# Mutations in a nanobody designed against a bacterial DUF433 protein

The starting design was a 118-residue nanobody (VHH) modelled against a bacterial DUF433 domain-containing protein. All structures and binding effects described here were computed, and none is an experimental finding.

Target sequence: MVIPEELKEVLAAQPEIISGAVRFKGTRVPVQALLDTLGHGLPVSDFLEGFPDVTAEQALAVVQWQQNVARQTFGLELVA

Starting nanobody: QVQLVESGGGLVQAGGSLRLSCAASGSISDLFKVGWYRQAPGKERELVAAILIRRGKTYYADSVKGRFTISRDNAKNTVYLQMNSLKPEDTAVYYCAAVERGTGDDYWGQGTQVTVSS

Backbone model:
């Protein structure tokens, strides 16, 4: 399981925590909870309301990374 | 620690209706999201519908939009799936699953069989 370099300051994975699931650093909240929320067409704000231990900075870092992966795949200009 | 118990499954003719219930052992206000998943023989499990418990926002798979309605009754700690205009393709074991607020811990029910005959 590989955490992207851009996200190593906001995500963590350790075998003893949630069986090694990728989670937001400093919390037990798996990154899948954010991704599932977004996949249902719901905004980051709904996720943050349900998981207050995750900061907006952490969640938005994942969102920006996800968008830039898609942009790079399609040959589009990356966003900062 | 939250237990979920599904009910309401059964055999129904195509075009018919069923209402599934998912009863929680504790307050559903402690849950972030409750969803219904289904798994037909030989297929992967898929999300059918979900509801954010506090916000009331809903999600539906394209295959069920307009036919299924998810809702909640906070006083009864129960989430419902109203399934109308049922098709043989809806035949599956339906599972209720919940995500706990704050932790993201998952809880699953035992499943209830829905069989739609042509």

Numbering is sequential along each chain and follows no antibody scheme.

The nanobody sat on a largely helical surface. In CDR1, Phe32 packed against target Asp46, Gly50 and Phe51. Binder Lys33, Leu47 and Tyr59 gathered around target His40. In CDR2, Leu52 and Lys57 rested on target Leu42 and Asp46, Arg55 and Lys57 formed salt bridges with that aspartate, and Arg54 paired with target Glu49. In CDR3, Arg101 also engaged Glu49, while Gly102 made a backbone hydrogen bond with target Gly50.

Each round mutated the best design so far, called the template, and was judged against it.

## Round 1: Arg55Phe + Val99Asp + Gly104Glu

Arg55 formed a salt bridge with target Asp46, while Val99 and Gly104 grazed target Phe51. The mutant was classified as strongly affinity-reducing in the prediction and was discarded. No reliable pose emerged. Removing a positive charge and adding negative ones probably suited this acidic surface poorly.

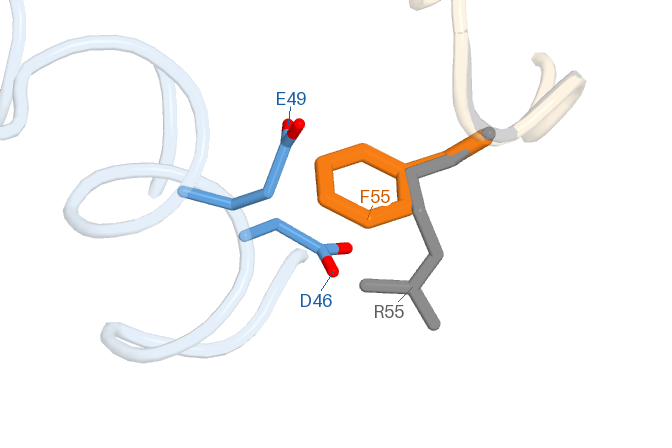
Arg55Phe is overlaid on the template pose near target Asp46 and Glu49, with the old side chain gray, the new one orange and target residues blue. Here and below, any dashes link polar atoms that lie close in one sampled model; only those that persist from model to model count as bonds in the text.

## Round 2: Tyr59Ala

Tyr59 of CDR2 lay against target His40. Compared with the template, the variant won on predicted affinity by a wide margin and replaced it. Ala59 packed on target Leu42, and binder Lys33 gained a hydrogen bond to His40, although Lys57 lost its packing on target Asp46. The bulky ring may have crowded His40, with alanine allowing a closer fit.

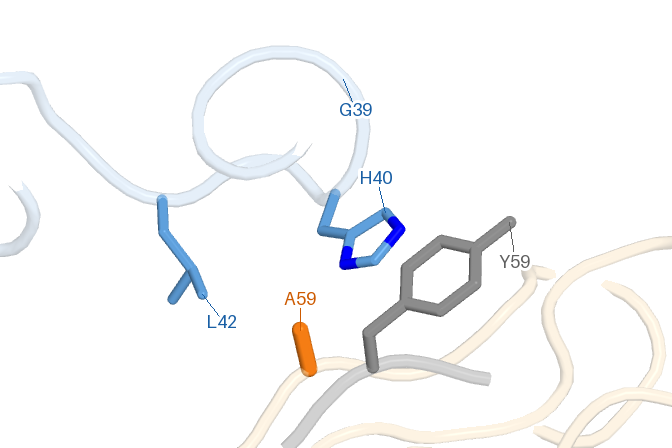
Tyr59Ala is shown with target Gly39, His40 and Leu42.

## Round 3: Ala50Gly + Leu52Arg + Thr103Glu

Ala50 brushed target His40, Leu52 packed on target Leu42 and Asp46, and Thr103 lightly touched target Arg28, Val29, Pro30 and Phe51. These mutations were predicted to disfavor complex formation strongly and were dropped. The complex could not be modelled with confidence. A charge against hydrophobic Leu42 was one plausible cause.

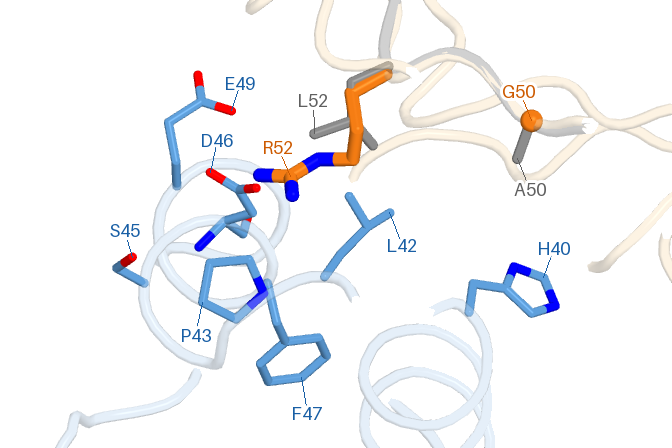
Leu52Arg and Ala50Gly are overlaid on the template pose near target His40, Leu42 and Asp46.

## Round 4: Lys57His + Thr103Val

Lys57 rested on target Leu42 and paired with target Asp46, while Thr103 skimmed target residues 28–30 and Phe51. The mutations tightened the binder's predicted grip, and the variant became the template.

His57 packed against Asp46 and hydrogen-bonded to it, whereas Val103 remained peripheral. Binder Arg55 gained packing on Asp46 and a hydrogen bond to the target Ser45 backbone, and Ala59 now met target His40. A compact imidazole may have fitted beside Arg55 better than a long, charged lysine.

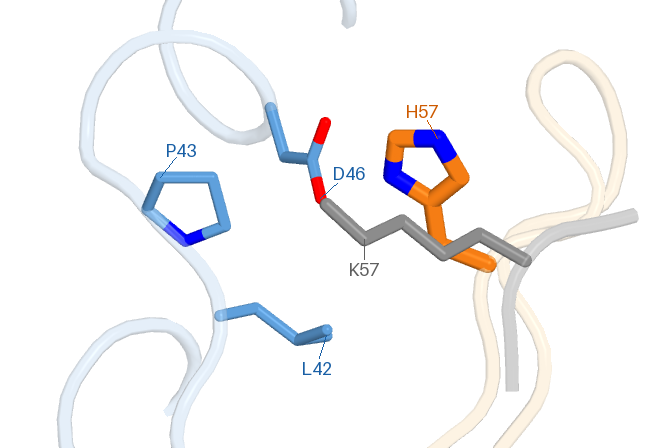
Lys57His is shown with target Leu42, Pro43 and Asp46.

## Round 5: Phe32Tyr + Glu100Arg + Asp106Ser

Phe32 packed on target Asp46, Phe47, Gly50 and Phe51. In CDR3, Glu100 grazed Phe51 and Asp106 made no lasting contact. The mutant was classed as affinity-enhancing in the prediction and was carried forward.

Tyr32 kept the ring's packing and added a hydrogen bond to target Thr37. Arg100 and Ser106 gained no contacts, but removing negative charge may have eased the approach to the acidic site. The contributions were not separated.

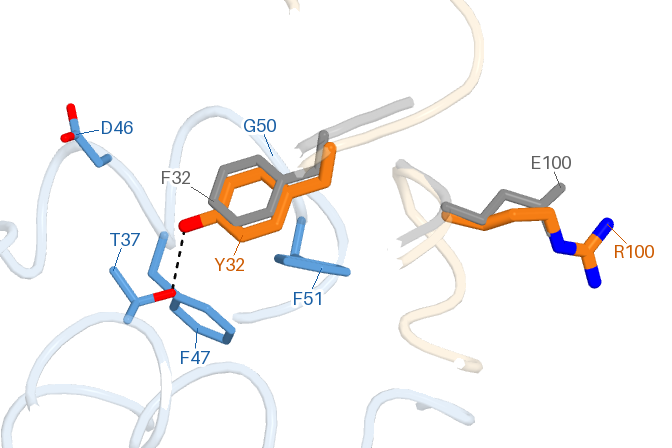
Phe32Tyr and Glu100Arg are shown with target Thr37, Phe47 and Phe51.

## Round 6: Arg54Asn + Val99Gly

Arg54 made a salt bridge with target Glu49, and Val99 just reached target Phe51. The variant lost heavily to the template on predicted affinity. Its placement was uncertain. Asparagine could not supply the ion pair, and glycine may have loosened the base of CDR3.

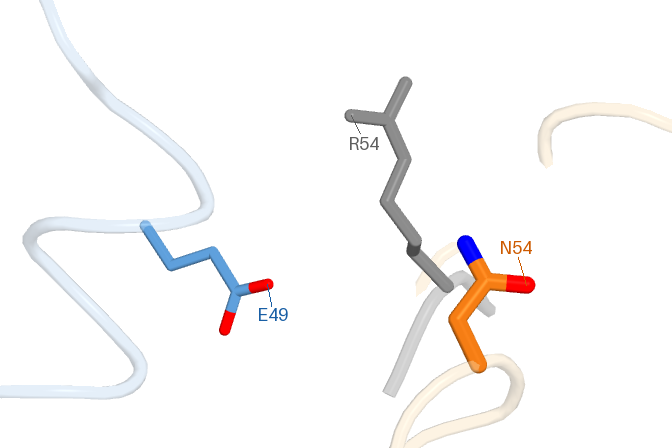
Arg54Asn is shown with target Glu49.

## Round 7: Tyr32Trp + Leu52Pro

Tyr32 hydrogen-bonded to target Thr37 and packed around target Phe51, while Leu52 covered target Leu42 and Asp46. The pair likely disfavored complex formation, according to the model, and was not kept.

Trp32 retained the packing but traded the Thr37 hydrogen bond for one to the Asp46 backbone. Pro52 lost steady contact. Binder His57 and Ala59 gained contacts, but Lys33 and Arg55 lost some, suggesting that the shifted interface only partly compensated.

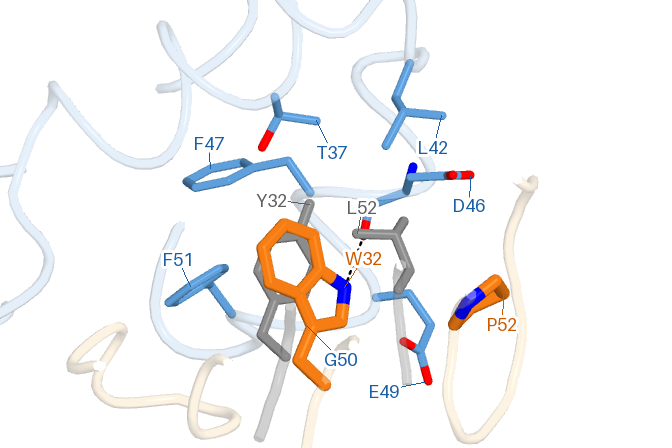
Tyr32Trp and Leu52Pro are shown with target Thr37, Leu42, Asp46 and Phe51.

## Round 8: Ala50Ser + Ala59Val + Val103Ile

Ala50 brushed target His40, Ala59 packed on it, and Val103 skimmed target residues 28–30 and Phe51. These changes greatly loosened the predicted grip and were set aside. No dependable pose was obtained. Every side chain grew, and renewed crowding near His40 was a possible explanation.

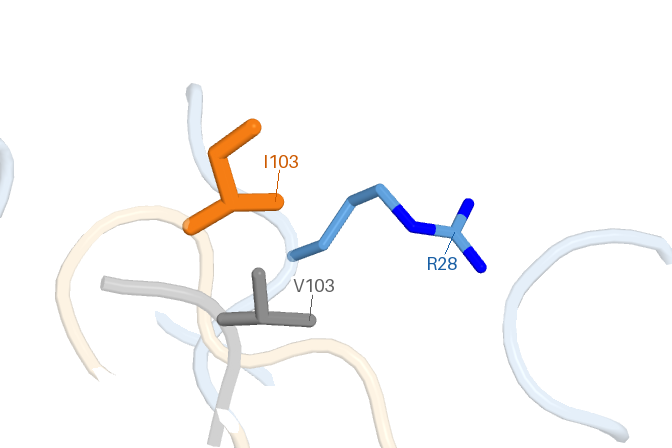
Val103Ile is shown with target Arg28.

## Round 9: His57Lys + Arg101Tyr

His57 packed on and hydrogen-bonded to target Asp46, while Arg101 held the side chain and backbone of target Glu49. The predicted classification was strongly affinity-reducing, and the template stood. The binder found no convincing placement. Because earlier designs had docked with Lys57, losing Arg101 was the likelier main cause.

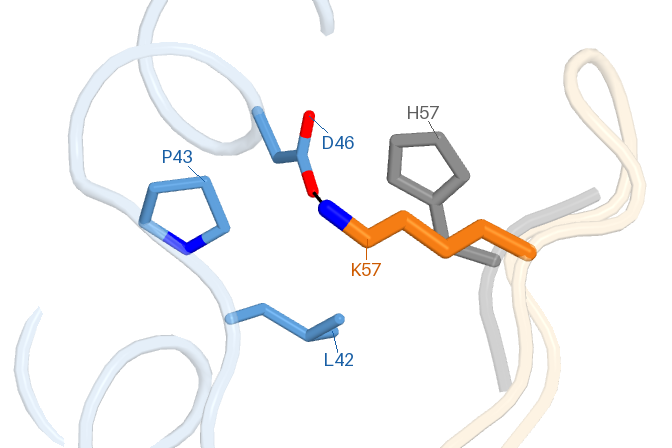
His57Lys is shown with target Leu42, Pro43 and Asp46.

## Round 10: Ala50Pro + Arg55Met + Ala59Asn

Ala50 and Ala59 lay by target His40, and Arg55 engaged target Ser45, Asp46 and Glu49. Against the template, the variant fell far behind on predicted affinity, with no trustworthy pose. Methionine offered length without arginine's charge, and proline could have distorted the strand leading into the CDR2 loop.

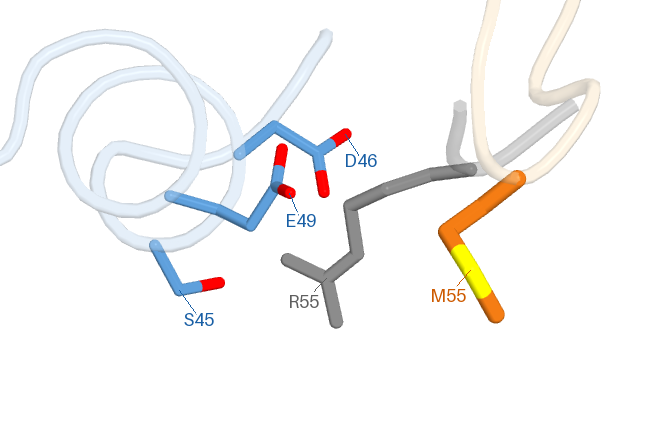
Arg55Met is overlaid on the template pose near target Ser45, Asp46 and Glu49.

## Round 11: Tyr32Trp + Val99Leu + Gly104Arg

Tyr32 linked target Thr37 to the patch around target Phe51. Val99 grazed Phe51, and Gly104 grazed both it and target Pro30. The combination was expected to disfavor complex formation strongly and was discarded.

Arg104 packed on target Pro30, Gln32 and Ala33 and formed a salt bridge with target Asp36. However, Trp32 no longer bonded to Thr37, Leu99 lost contact, binder Lys33 released target His40, and Arg101 lost its backbone hydrogen bond to target Glu49. Peripheral gains apparently could not offset central losses.

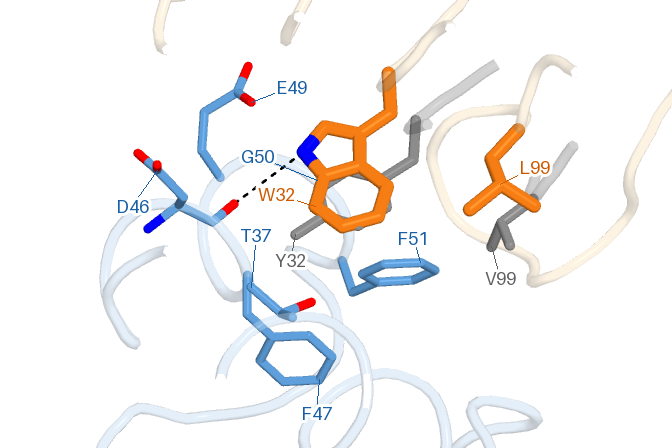
Tyr32Trp and Val99Leu are shown with target Thr37, Asp46 and Phe51.

## Round 12: Tyr32Leu + Leu52Ile + Arg55Tyr

All three original residues touched target Asp46, with Tyr32 also bonding to target Thr37 and Leu52 covering target Leu42. The binder's predicted hold became much weaker, and the mutations were dropped. Docking was inconclusive. Losing both the ring at 32 and the salt bridge at 55 probably mattered more than exchanging leucine for its isomer.

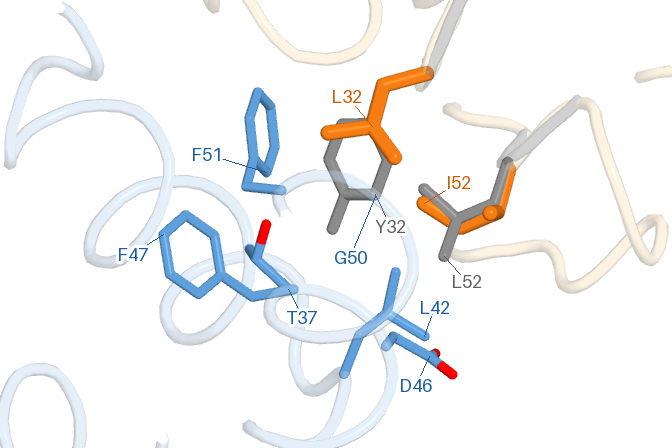
Tyr32Leu and Leu52Ile are overlaid on the template pose near target Thr37, Leu42, Asp46 and Phe51.

## Round 13: Leu52Ala

Leu52 packed on target Leu42 and Asp46. The mutant was classified as affinity-reducing in the prediction and was not kept.

Ala52 reached only Asp46. Binder Lys33 shifted toward Leu42, and both it and Ala59 stopped packing on target His40, although Tyr32 and Arg54 gained contacts. This single mutation suggested that leucine's bulk covered Leu42 and helped position neighboring binder residues.

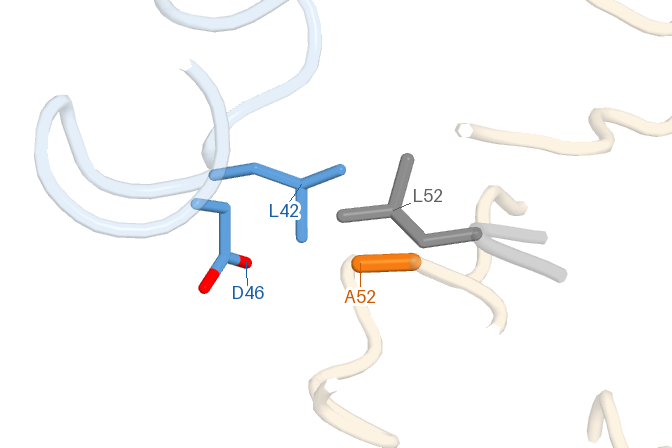
Leu52Ala is shown with target Leu42 and Asp46.

## Round 14: Arg54Leu + Arg55Asp + Gly104Arg

Arg54 and Arg55 paired with target Glu49 and Asp46, respectively, while Gly104 brushed target Pro30 and Phe51. The variant lost to the template by a large margin in predicted affinity. No credible pose resulted. Neither replacement in CDR2 could pair with a carboxylate, and Asp55 probably repelled them.

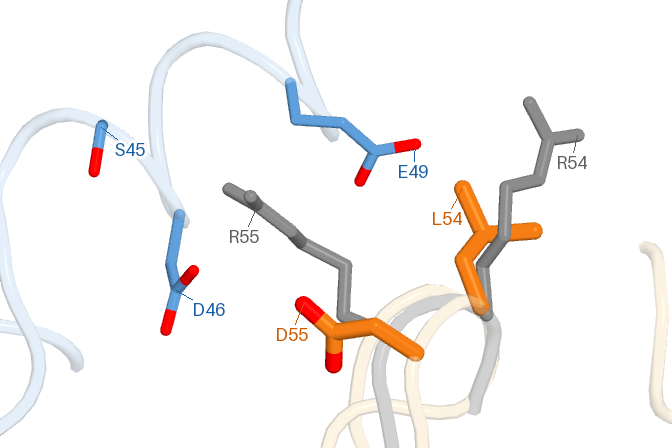
Arg55Asp and Arg54Leu are overlaid on the template pose near target Ser45, Asp46 and Glu49.

## Round 15: Val103Thr

Val103 lightly touched target Arg28, Val29, Pro30 and Phe51. The reversion was predicted to leave complex formation essentially unaffected, and valine was retained. Thr103 made the same glancing contacts. The site appeared indifferent between these similarly shaped residues, pointing to His57 as the likely source of the gain in round 4.

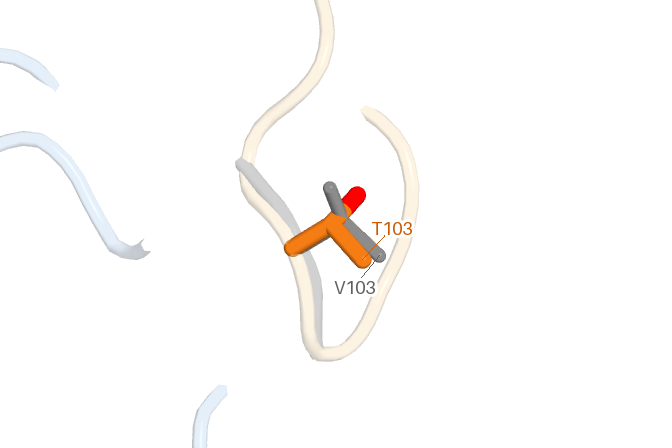
Val103Thr is shown with no target residue close enough to be drawn.

## Round 16: Tyr32Arg + Arg101Glu + Gly102Ala

Tyr32 bonded to target Thr37, Arg101 held target Glu49, and Gly102 met target Gly50 backbone to backbone. The alterations sharply loosened the modelled grip and were discarded. The pose was unresolved. Charge reversal opposite Glu49, loss of the aromatic ring and a methyl group near the backbone contact could each have contributed.

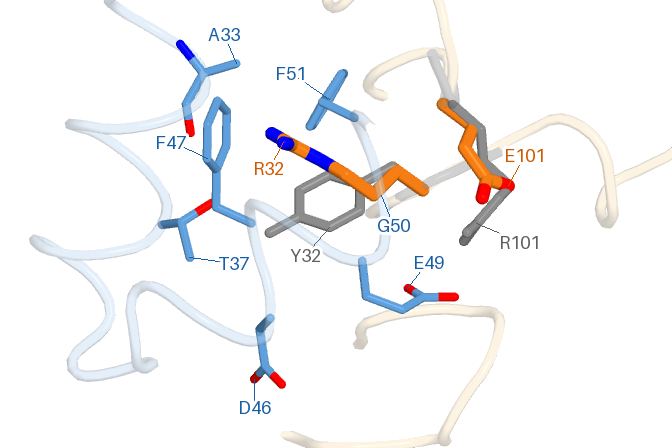
Tyr32Arg and Arg101Glu are overlaid on the template pose near target Thr37, Glu49, Gly50 and Phe51.

## Round 17: Tyr32Gln + Leu52Ile + Gly104Leu

Tyr32 spanned target Thr37, Asp46, Phe47, Gly50 and Phe51. Leu52 covered target Leu42 and Asp46, and Gly104 grazed target Pro30 and Phe51. The prediction classed the mutant as strongly affinity-reducing, so the template remained.

Gln32 kept the Thr37 hydrogen bond but packed only on Phe51. Ile52 preserved leucine's contacts, and Leu104 reached target Pro30, Gln32 and Ala33. Despite some gains elsewhere, binder Lys33 lost its hydrogen bond to target His40 and Arg54 its salt bridge. A hydrogen bond at 32 seemed insufficient without the ring's broad packing.

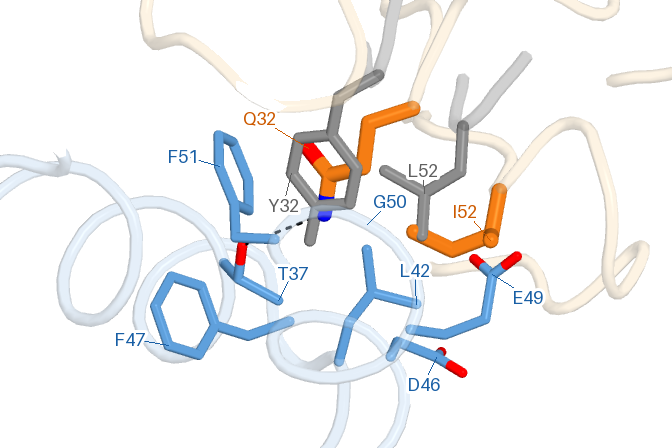
Tyr32Gln and Leu52Ile are shown with target Thr37, Leu42, Asp46 and Phe51.

## Round 18: Arg55Tyr + Val103Gly

Arg55 bonded to the target Ser45 backbone and paired with target Asp46, while Val103 skimmed target residues 28–30 and Phe51. The variant trailed the template badly on predicted affinity and could not be placed reliably. Losing the salt bridge was the likelier cause, though glycine may also have made CDR3 too flexible.

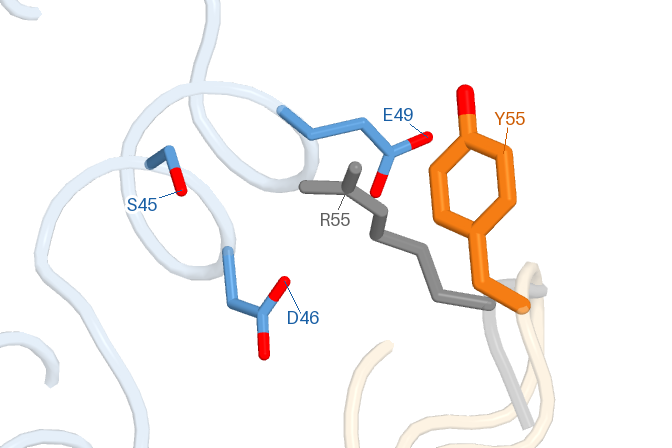
Arg55Tyr is overlaid on the template pose near target Ser45, Asp46 and Glu49.

## Round 19: Tyr32Phe + Ala59Tyr + Arg101Tyr

Tyr32 hydrogen-bonded to target Thr37, Ala59 packed on target His40, and Arg101 held target Glu49. Together the mutations were predicted to disfavor complex formation strongly and were dropped. No well-defined pose emerged. The starting design had docked with Phe32 and Tyr59, which again cast suspicion on the loss of Arg101.

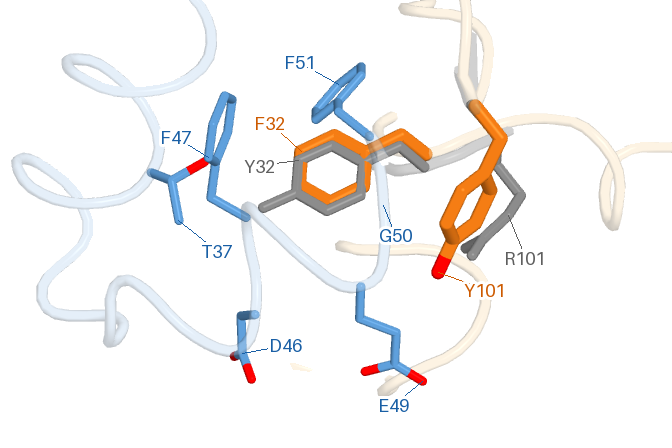
Tyr32Phe and Arg101Tyr are shown with target Thr37, Glu49 and Phe51.

## The final design

The best design came from round 5 and carried Phe32Tyr + Lys57His + Tyr59Ala + Glu100Arg + Thr103Val + Asp106Ser. Its interface was modelled confidently, and its predicted binding was far better than that of the starting design.

Final nanobody: QVQLVESGGGLVQAGGSLRLSCAASGSISDLYKVGWYRQAPGKERELVAAILIRRGHTAYADSVKGRFTISRDNAKNTVYLQMNSLKPEDTAVYYCAAVRRGVGDSYWGQGTQVTVSS

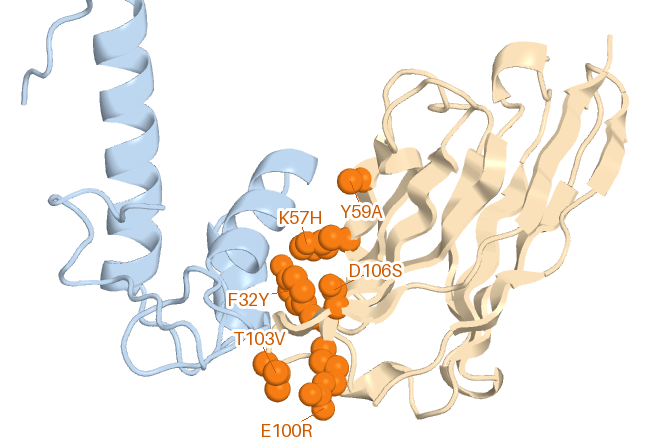
The final complex is shown with the target pale blue, the binder pale orange and side chains that differ from the start as orange spheres.

## What the predictions favored

The predictions favored a positively charged binder face opposite target Asp46 and Glu49, supplied by Arg54, Arg55 and Arg101. Every variant lacking one of these arginines fared far worse, although each also carried other mutations. Histidine appeared preferable to lysine at binder position 57, where it hydrogen-bonded to Asp46.

At binder position 32, the best design used tyrosine, whose ring packed on target Phe47, Gly50 and Phe51 while it hydrogen-bonded to Thr37. Position 52 favored a leucine-sized hydrophobic side chain over target Leu42. Position 59 favored a small one near target His40, beside binder Lys33 and Leu47. Gly102 supplied a backbone hydrogen bond to target Gly50, and position 103 accepted valine or threonine.

The predictions argued against adding acidic residues to the binding face, placing bulk at 59 or shortening the side chain at 52. Larger residues at 104 reached new target surface, but appeared only in variants that fared far worse overall.